Interviewer: The site on this phage XkdN-like protein from Oscillospiraceae mixes greasy strand residues with charged helices and a tyrosine-bearing loop. How can a nanobody cover the nonpolar parts while satisfying the polar groups?

The target sequence is: MNLTEMLLASDISEFSMPERELEIKRLSNLYRHPFVITFRAIRPDEEEEIQRDCMTITKDGVDLDSSRMKYSTAAKCILSPDIRNKELQKKFNAENHMELLKKMFLIGEVSAVYDQIQELSGYGKDKVEEIKNL

The starting nanobody is: EVQLVESGGGVVQPGGSLRLSCVASRIIIIRHPMAWYRQTPGNQRDWLATILRSGSAIYADSVKGRFTVSRDNAKNTVYLQMNSLRPEDTALYYCRDLFEDYWGQGTLVTVSS

Backbone model:
């Protein structure tokens, strides 16, 4: 059976986006319980949309809001806790999920989640390894 | 720390072509949108082209159709192919990492007969 036949025979529900967990030690210490977030890889169309939304193009140049890009990517990919939960937003006095994310996590914690999302999404060093003498 | 090194500049006659390279270290170039800029004496830096992580490119009107940005992920390098060069293309050309907001030192292109 070739790879195409193998893929056609597979259950597509098993071909889901990769997921990973990361412990936020500051919050684990605060609650005296493991605070472990769960997130998934970003889809290509999601990443392109976020990049466009964070990019400003003028006659004088191009700027990328990298902080907004990190937060938007994390917000898109975090599966747990559910930052879109309205009761949770109200508890933290947040008007939306982005404000909640900013209130719950330190910049360095979001940056670490972003880096993990990038690696999980195939942007790791191992994906850039050279292929010599095929 | 991010390091960007441009090369490939030089002196070329009008109508000629040059290919600039930007080799990156301390980053994986496919993770970051990258851009090319140039600066003429006495002026601010002008944006020329951006290559997105997807490989899609956006160009300034002044260079659209003449310049092409590309990248080689295996070599961690971004390129700027410049065709049909004109005297007004004479400038110091910079590579920029849009995500880390880091600039290279630049490579000089002189278009002169």
């Amino acid at each position: 059976m070739n790879l195409t036949e193998m893929l056609l025979a597979s259950d597509i529900s098993e071909f889901s986006m990769p997921e990973r967990e990361l412990e936020i030690k500051r919050l684990s210490n605060l609650y005296r319980h493991p605070f472990v977030i769960t997130f998934r890889a970003i889809r290509p169309d999601e990443e392109e949309e976020i990049q466009r939304d964070c990019m400003t193009i003028t006659k004088d140049g191009v700027d990328l809001d990298s902080s907004r890009m990190k937060y938007s990517t994390a917000a898109k990919c975090i599966l747990s806790p559910d930052i879109r939960n309205k009761e949770l937003q109200k508890k933290f006095n947040a008007e939306n999920h982005m404000e909640l994310l900013k209130k719950m996590f330190l910049i360095g914690e979001v940056s670490a989640v972003y880096d993990q999302i990038q690696e999980l999404s195939g942007y790791g060093k191992d994906k850039v390894e050279e292929i010599k003498n095929l | 720390e991010v390091q960007l090194v441009e090369s490939g500049g030089g002196v070329v006659q009008p109508g000629g072509s040059l290919r600039l390279s930007c080799v990156a270290s301390r980053i994986i170039i496919i993770r970051h949108p990258m851009a090319w800029y140039r600066q003429t004496p006495g002026n601010q830096r002008d944006w020329l082209a951006t290559i997105l992580r997807s490989g899609s490119a956006i160009y300034a009107d002044s260079v659209k159709g003449r310049f092409t940005v590309s990248r080689d992920n295996a070599k961690n390098t971004v390129y700027l192919q410049m065709n049909s060069l004109r005297p007004e293309d004479t400038a110091l050309y910079y590579c920029r990492d849009l995500f880390e907001d880091y600039w290279g030192q630049g490579t000089l292109v002189t278009v002169s007969s």

Designer: All structures and effects on binding here are computed estimates, not measurements. Numbering is sequential along each chain. Mutations are always in the binder, and each variant is compared with the template, the best design so far.

Interviewer: What happens with Arg53 to Pro in CDR2 and Phe99 to Leu in CDR3?

Designer: The variant ranks worse, so the template stays. Arg53 had a salt bridge to target Glu47 and a hydrogen bond to Tyr114, while Phe99 lay against target Leu64, Ser66, Met69, Lys70 and Tyr114. Proline cannot make those bonds and leucine covers less surface, but the variant's placement is too uncertain to show what matters.

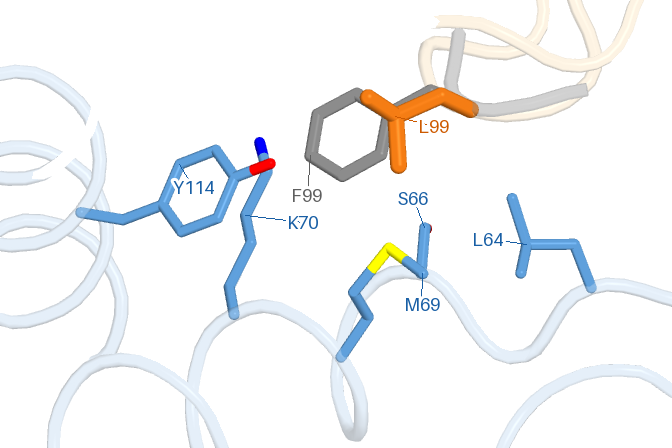
Phe99 to Leu near target Leu64, Met69 and Tyr114, with the old side chain gray, the new one orange and target residues blue. In every panel, a dashed line is a polar contact in that particular model; the text goes by what most predictions agree on, which may be fewer bonds.

Interviewer: And Ile28 to Pro in CDR1, with Ser54 to Asn and Phe99 to Leu?

Designer: Predicted affinity is lower, again without a reliable pose. Ile28 only grazed the target's loop and Ser54 had no stable partner. Shrinking the well-packed Phe99 is a suspect in this template, though it is not isolated.

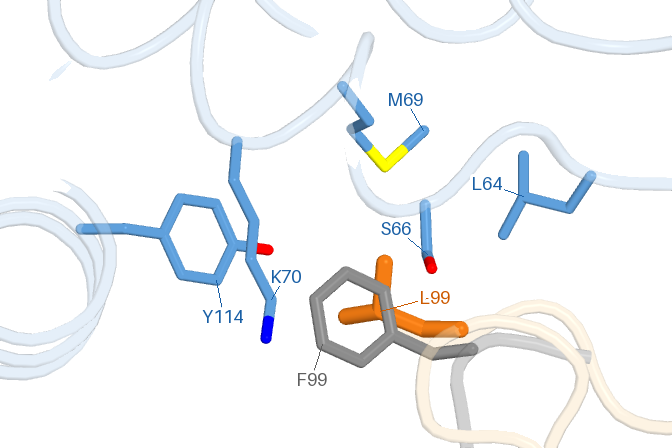
Phe99 to Leu beside target Ser66, Lys70 and Tyr114.

Interviewer: What about Ser54 to Asn with Glu100 to Asp?

Designer: The pair is predicted to be helpful and enters the template. Asn54 just brushes target Glu48, and neither acid at position 100 has a steady partner here, so the contacts leave the gain unexplained.

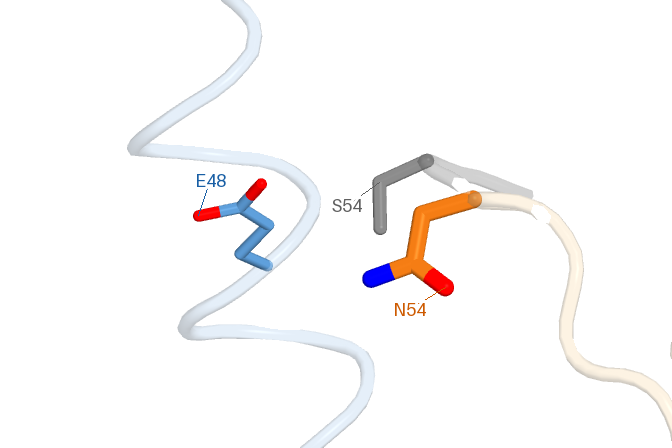
Ser54 to Asn near target Glu48.

Interviewer: How do Ile28 to Ser, Leu52 to Met and Asn54 to Arg fare?

Designer: They rank far worse and are dropped. Ile28 rested on target Gly124 and Leu52 on Met55. Disturbing that nonpolar packing may be costly, but no dependable complex emerges to separate the mutations.

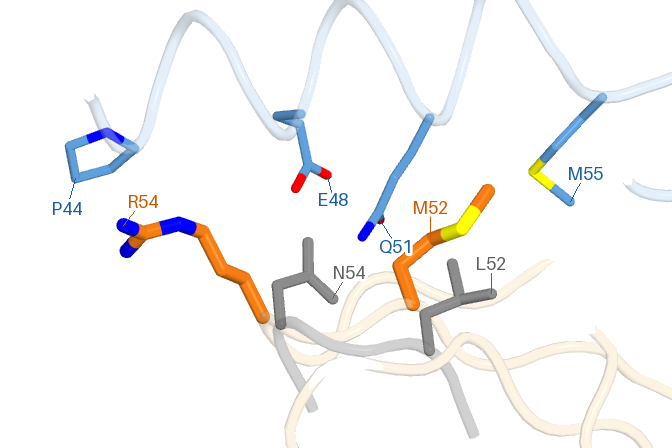
Leu52 to Met and Asn54 to Arg near target Glu48, Gln51 and Met55.

Interviewer: What does Pro33 to Phe do in CDR1?

Designer: It raises predicted affinity and is kept. Proline reached only target Leu64, whereas the ring also meets Gln51, Met55 and Met69. It probably fills a largely nonpolar space that proline left open, and flexible methionines fit well around aromatic rings. Binder Arg31 also gains contact with target Glu119, while Arg53 loses its packing against Glu47 but keeps the salt bridge.

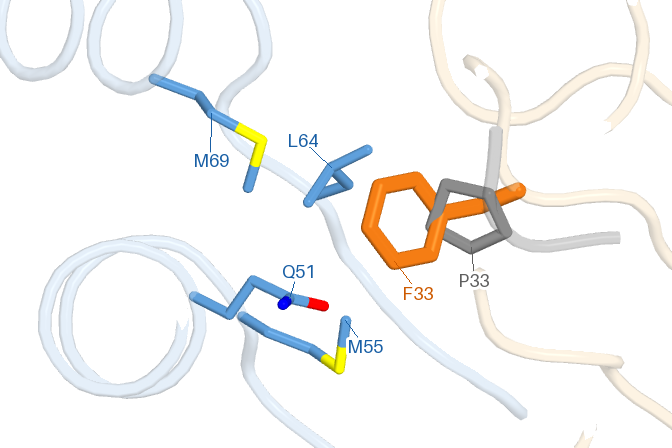
Pro33 to Phe among target Gln51, Met55, Leu64 and Met69.

Interviewer: And Ala57 to Leu in CDR2?

Designer: It is predicted to be harmless, ranking about the same, and the template is unchanged. Neither side chain settles against the target, so the added bulk apparently buys nothing. Binder Phe33 loses contact with target Met55 at no evident cost.

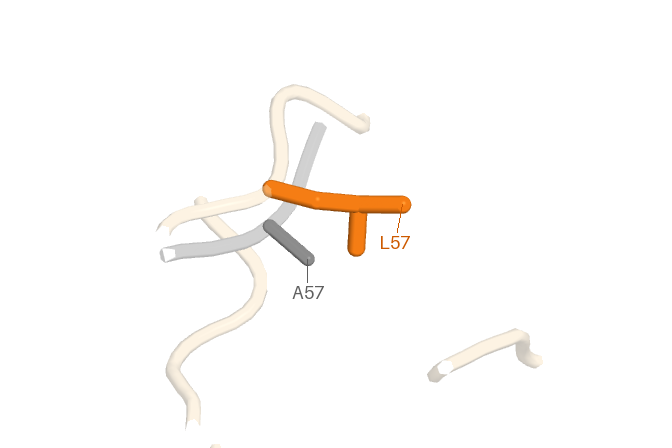
Ala57 to Leu, with no target residue close enough to draw.

Interviewer: What comes of Arg53 to Ser, Ile58 to Ser and Leu98 to His?

Designer: Predicted affinity falls sharply, and no trustworthy pose remains. Serine gives up the charge that paired with target Glu47. Ile58 and Leu98 lay against target Ile57 and Val62, nonpolar strand residues that probably suit polar replacements poorly. Any of these changes could contribute.

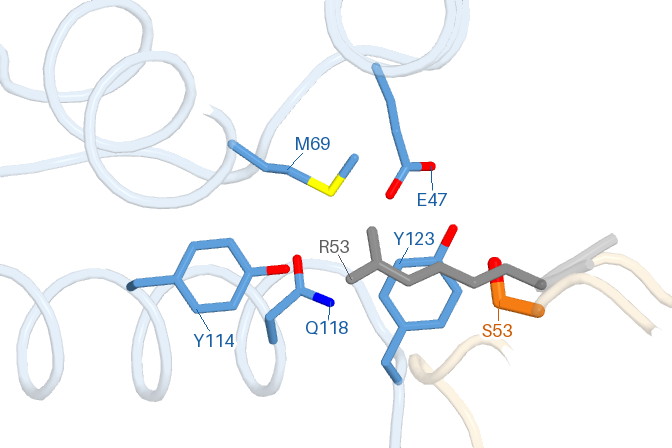
Arg53 to Ser, laid onto the earlier design's pose, near target Glu47, Tyr114 and Tyr123.

Interviewer: How about Ile28 to Leu with Arg53 to Tyr?

Designer: This variant ranks worse. Leu28 touches target Gly124 and Lys125 just as isoleucine did. Tyr53 keeps the hydrogen bond to target Tyr114 and the contact with Tyr123, and packs against Glu47 and Met69, but it cannot form the salt bridge. That loss may matter in this template, though Leu28 could share the cost.

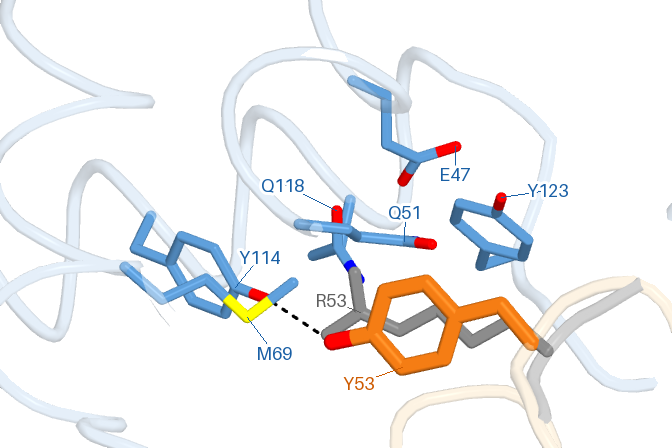
Arg53 to Tyr among target Glu47, Met69, Tyr114 and Tyr123.

Interviewer: What if Arg53 to Pro, Ala57 to Leu and Phe99 to Leu come together?

Designer: The combination ranks better and becomes the template. Pro53 gives up arginine's polar bonds but still rests on target Tyr123, and Leu57 has no steady partner. Leu99 keeps the backbone hydrogen bond to target Ser66 and the packing on Lys70 and Tyr114, while leaving Leu64 and Met69. Meanwhile, binder Arg31 gains salt bridges to target Asp115 and Glu119.

Interviewer: Why would Pro53 and Leu99 fare differently than before?

Designer: Their surroundings have changed. Phe33 now covers target Leu64 and Met69, which may make a ring at 99 unnecessary, and Arg31's new pairings may offset the lost one. Both explanations are inferences.

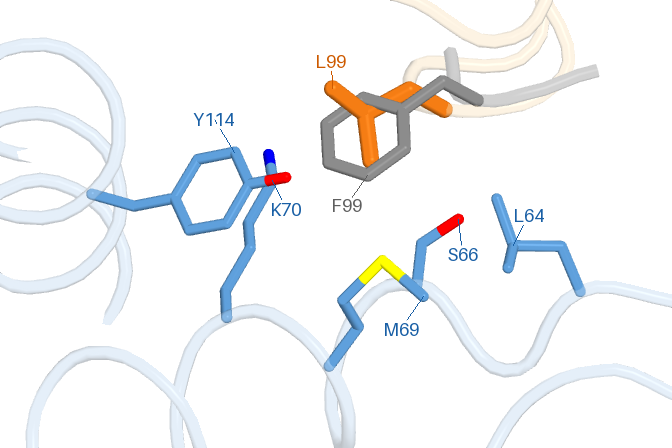
Phe99 to Leu among target Leu64, Ser66, Met69, Lys70 and Tyr114.

Interviewer: What about Phe33 to Leu with Ile58 to Phe?

Designer: They are predicted to be harmful. Leu33 holds on to target Leu64 but loses Gln51, Met55 and Met69, while Phe58 meets Ile57 as isoleucine did. The shorter reach at 33 is the likelier cause, although it is not isolated.

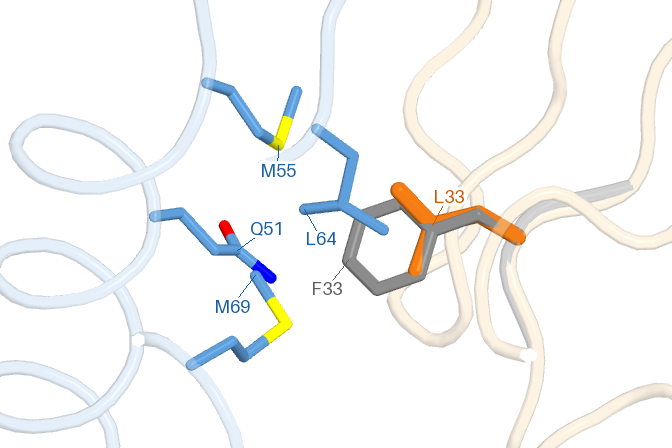
Phe33 to Leu near target Gln51, Met55, Leu64 and Met69.

Interviewer: And Ile28 to Leu, Ile30 to Thr and Leu52 to Tyr?

Designer: That variant ranks far worse. Leu28 picks up target Lys125, and Tyr52 adds Gln51 to its Met55 contact. However, Thr30 only skims target Tyr123, where isoleucine packed, and binder Arg31 loses its salt bridges to Asp115 and Glu119. The extra packing seems a poor trade for those charge pairs.

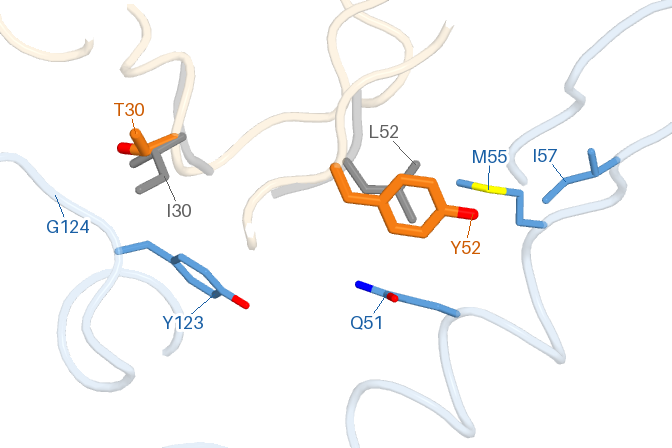
Leu52 to Tyr and Ile30 to Thr near target Gln51, Met55 and Tyr123.

Interviewer: What does Thr50 to Tyr do?

Designer: It lowers predicted affinity. Threonine sat against target Val62; tyrosine adds Gly61 and a hydrogen bond to the Val62 backbone. Yet binder Arg31 loses packing on target Asp115, and Leu99 on Tyr114. A gain at the strand may nudge the binder away from the helix.

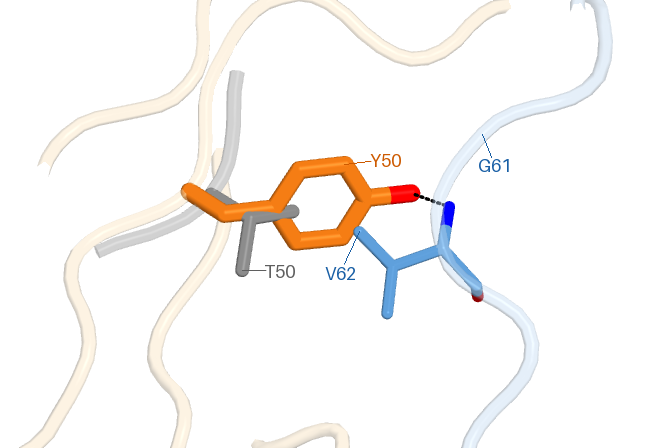
Thr50 to Tyr beside target Gly61 and Val62.

Interviewer: And Thr50 to Asp?

Designer: This also ranks worse, so threonine stays. Aspartate likewise bonds to the backbone of target Val62, and binder Arg31 again loses packing on Asp115. Since replacements of very different size share that pattern, bulk alone is an unlikely explanation. Placing a charge beside valine may carry its own cost.

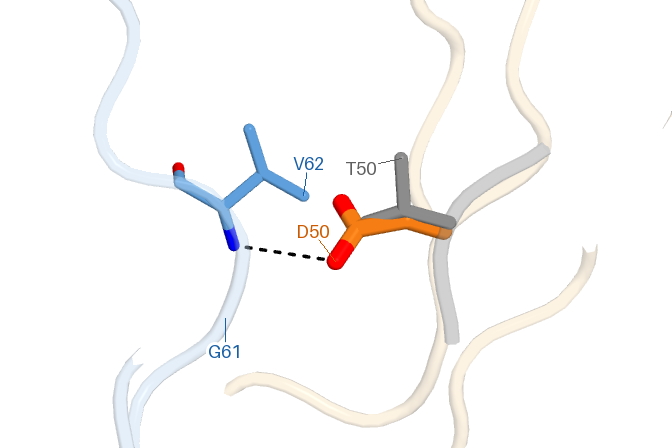
Thr50 to Asp beside target Gly61 and Val62.

Interviewer: How do Phe33 to Val and Asp100 to Ile fare?

Designer: Predicted affinity is much lower. Val33 reaches only target Leu64. Asp100 forms a salt bridge with target Lys70 in this template, which isoleucine cannot replace, and binder Arg31 loses its bridges to Asp115 and Glu119. Packing and charge pairing suffer together, so neither mutation can be singled out.

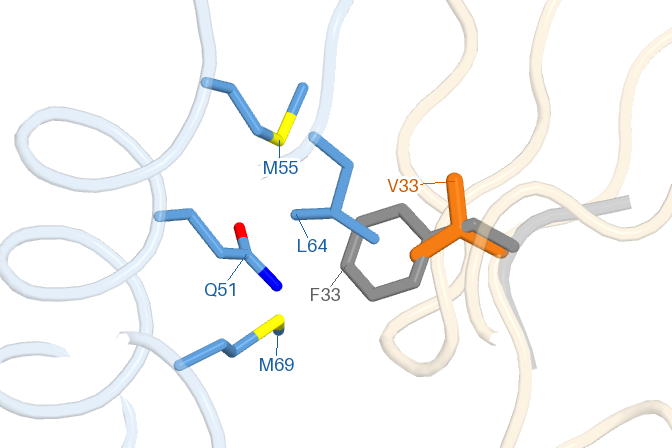
Phe33 to Val near target Gln51, Met55, Leu64 and Met69.

Interviewer: What about Ile30 to Gly with Phe33 to Tyr?

Designer: The pair is predicted to be helpful and is kept. Tyr33 preserves the packing on target Met55, Leu64 and Met69 and adds a hydrogen bond to Gln51. Gly30 hardly touches target Tyr123, but binder Asn54 now packs there, Ile28 meets Gly124, and Trp47 reaches Val62. Both the hydroxyl and a more flexible loop could contribute.

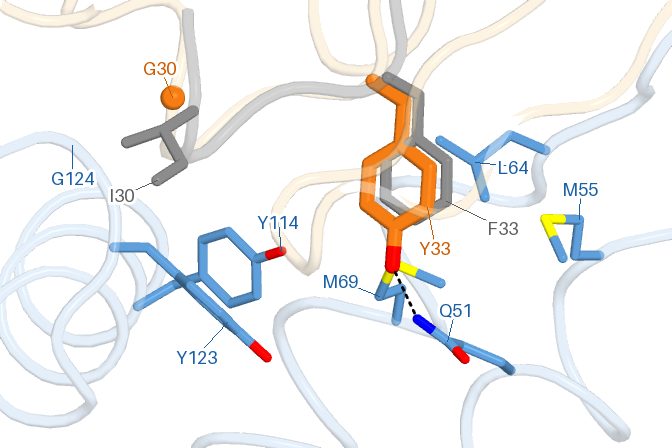
Phe33 to Tyr and Ile30 to Gly near target Gln51, Met55, Leu64 and Tyr123.

Interviewer: Which design is best overall?

Designer: That last variant, which ranks far better than the start and has a confidently predicted interface. It carries Gly30, Tyr33, Pro53, Asn54, Leu57, Leu99 and Asp100.

Its sequence is: EVQLVESGGGVVQPGGSLRLSCVASRIIIGRHYMAWYRQTPGNQRDWLATILPNGSLIYADSVKGRFTVSRDNAKNTVYLQMNSLRPEDTALYYCRDLLDDYWGQGTLVTVSS

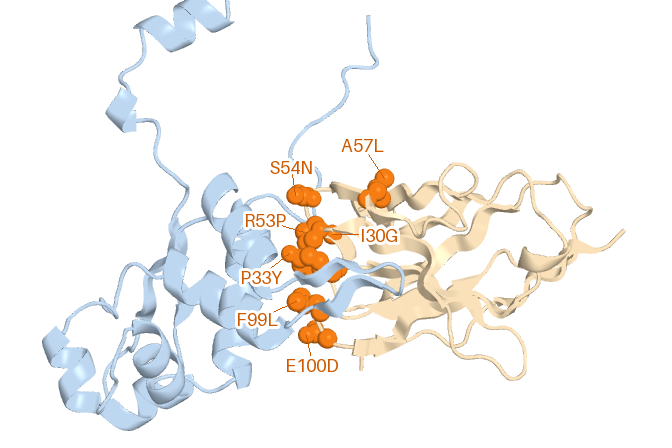
The final complex, with the target pale blue, the binder pale orange and side chains that differ from the start as orange spheres.

Interviewer: So what does this target want from a binder?

Designer: The predictions favor an aromatic ring at binder position 33, covering target Met55, Leu64 and Met69; tyrosine can also bond to Gln51. They favor complementary charges, with binder Arg31 facing target Asp115 and Glu119, and Asp100 facing Lys70. Along the target's strands, nonpolar side chains at binder 47, 52, 58 and 98 supply packing, with threonine preferred at 50. Binder position 99 bonds through its backbone to target Ser66, and leucine there and proline at 53 are favored only in the later setting that includes the ring at 33.

The predictions discourage smaller aliphatic residues at 33, tyrosine or aspartate at 50 and, more tentatively, polar residues at 58 and 98. They also warn against adding contacts that come at the expense of Arg31's hold on the target's acidic helix.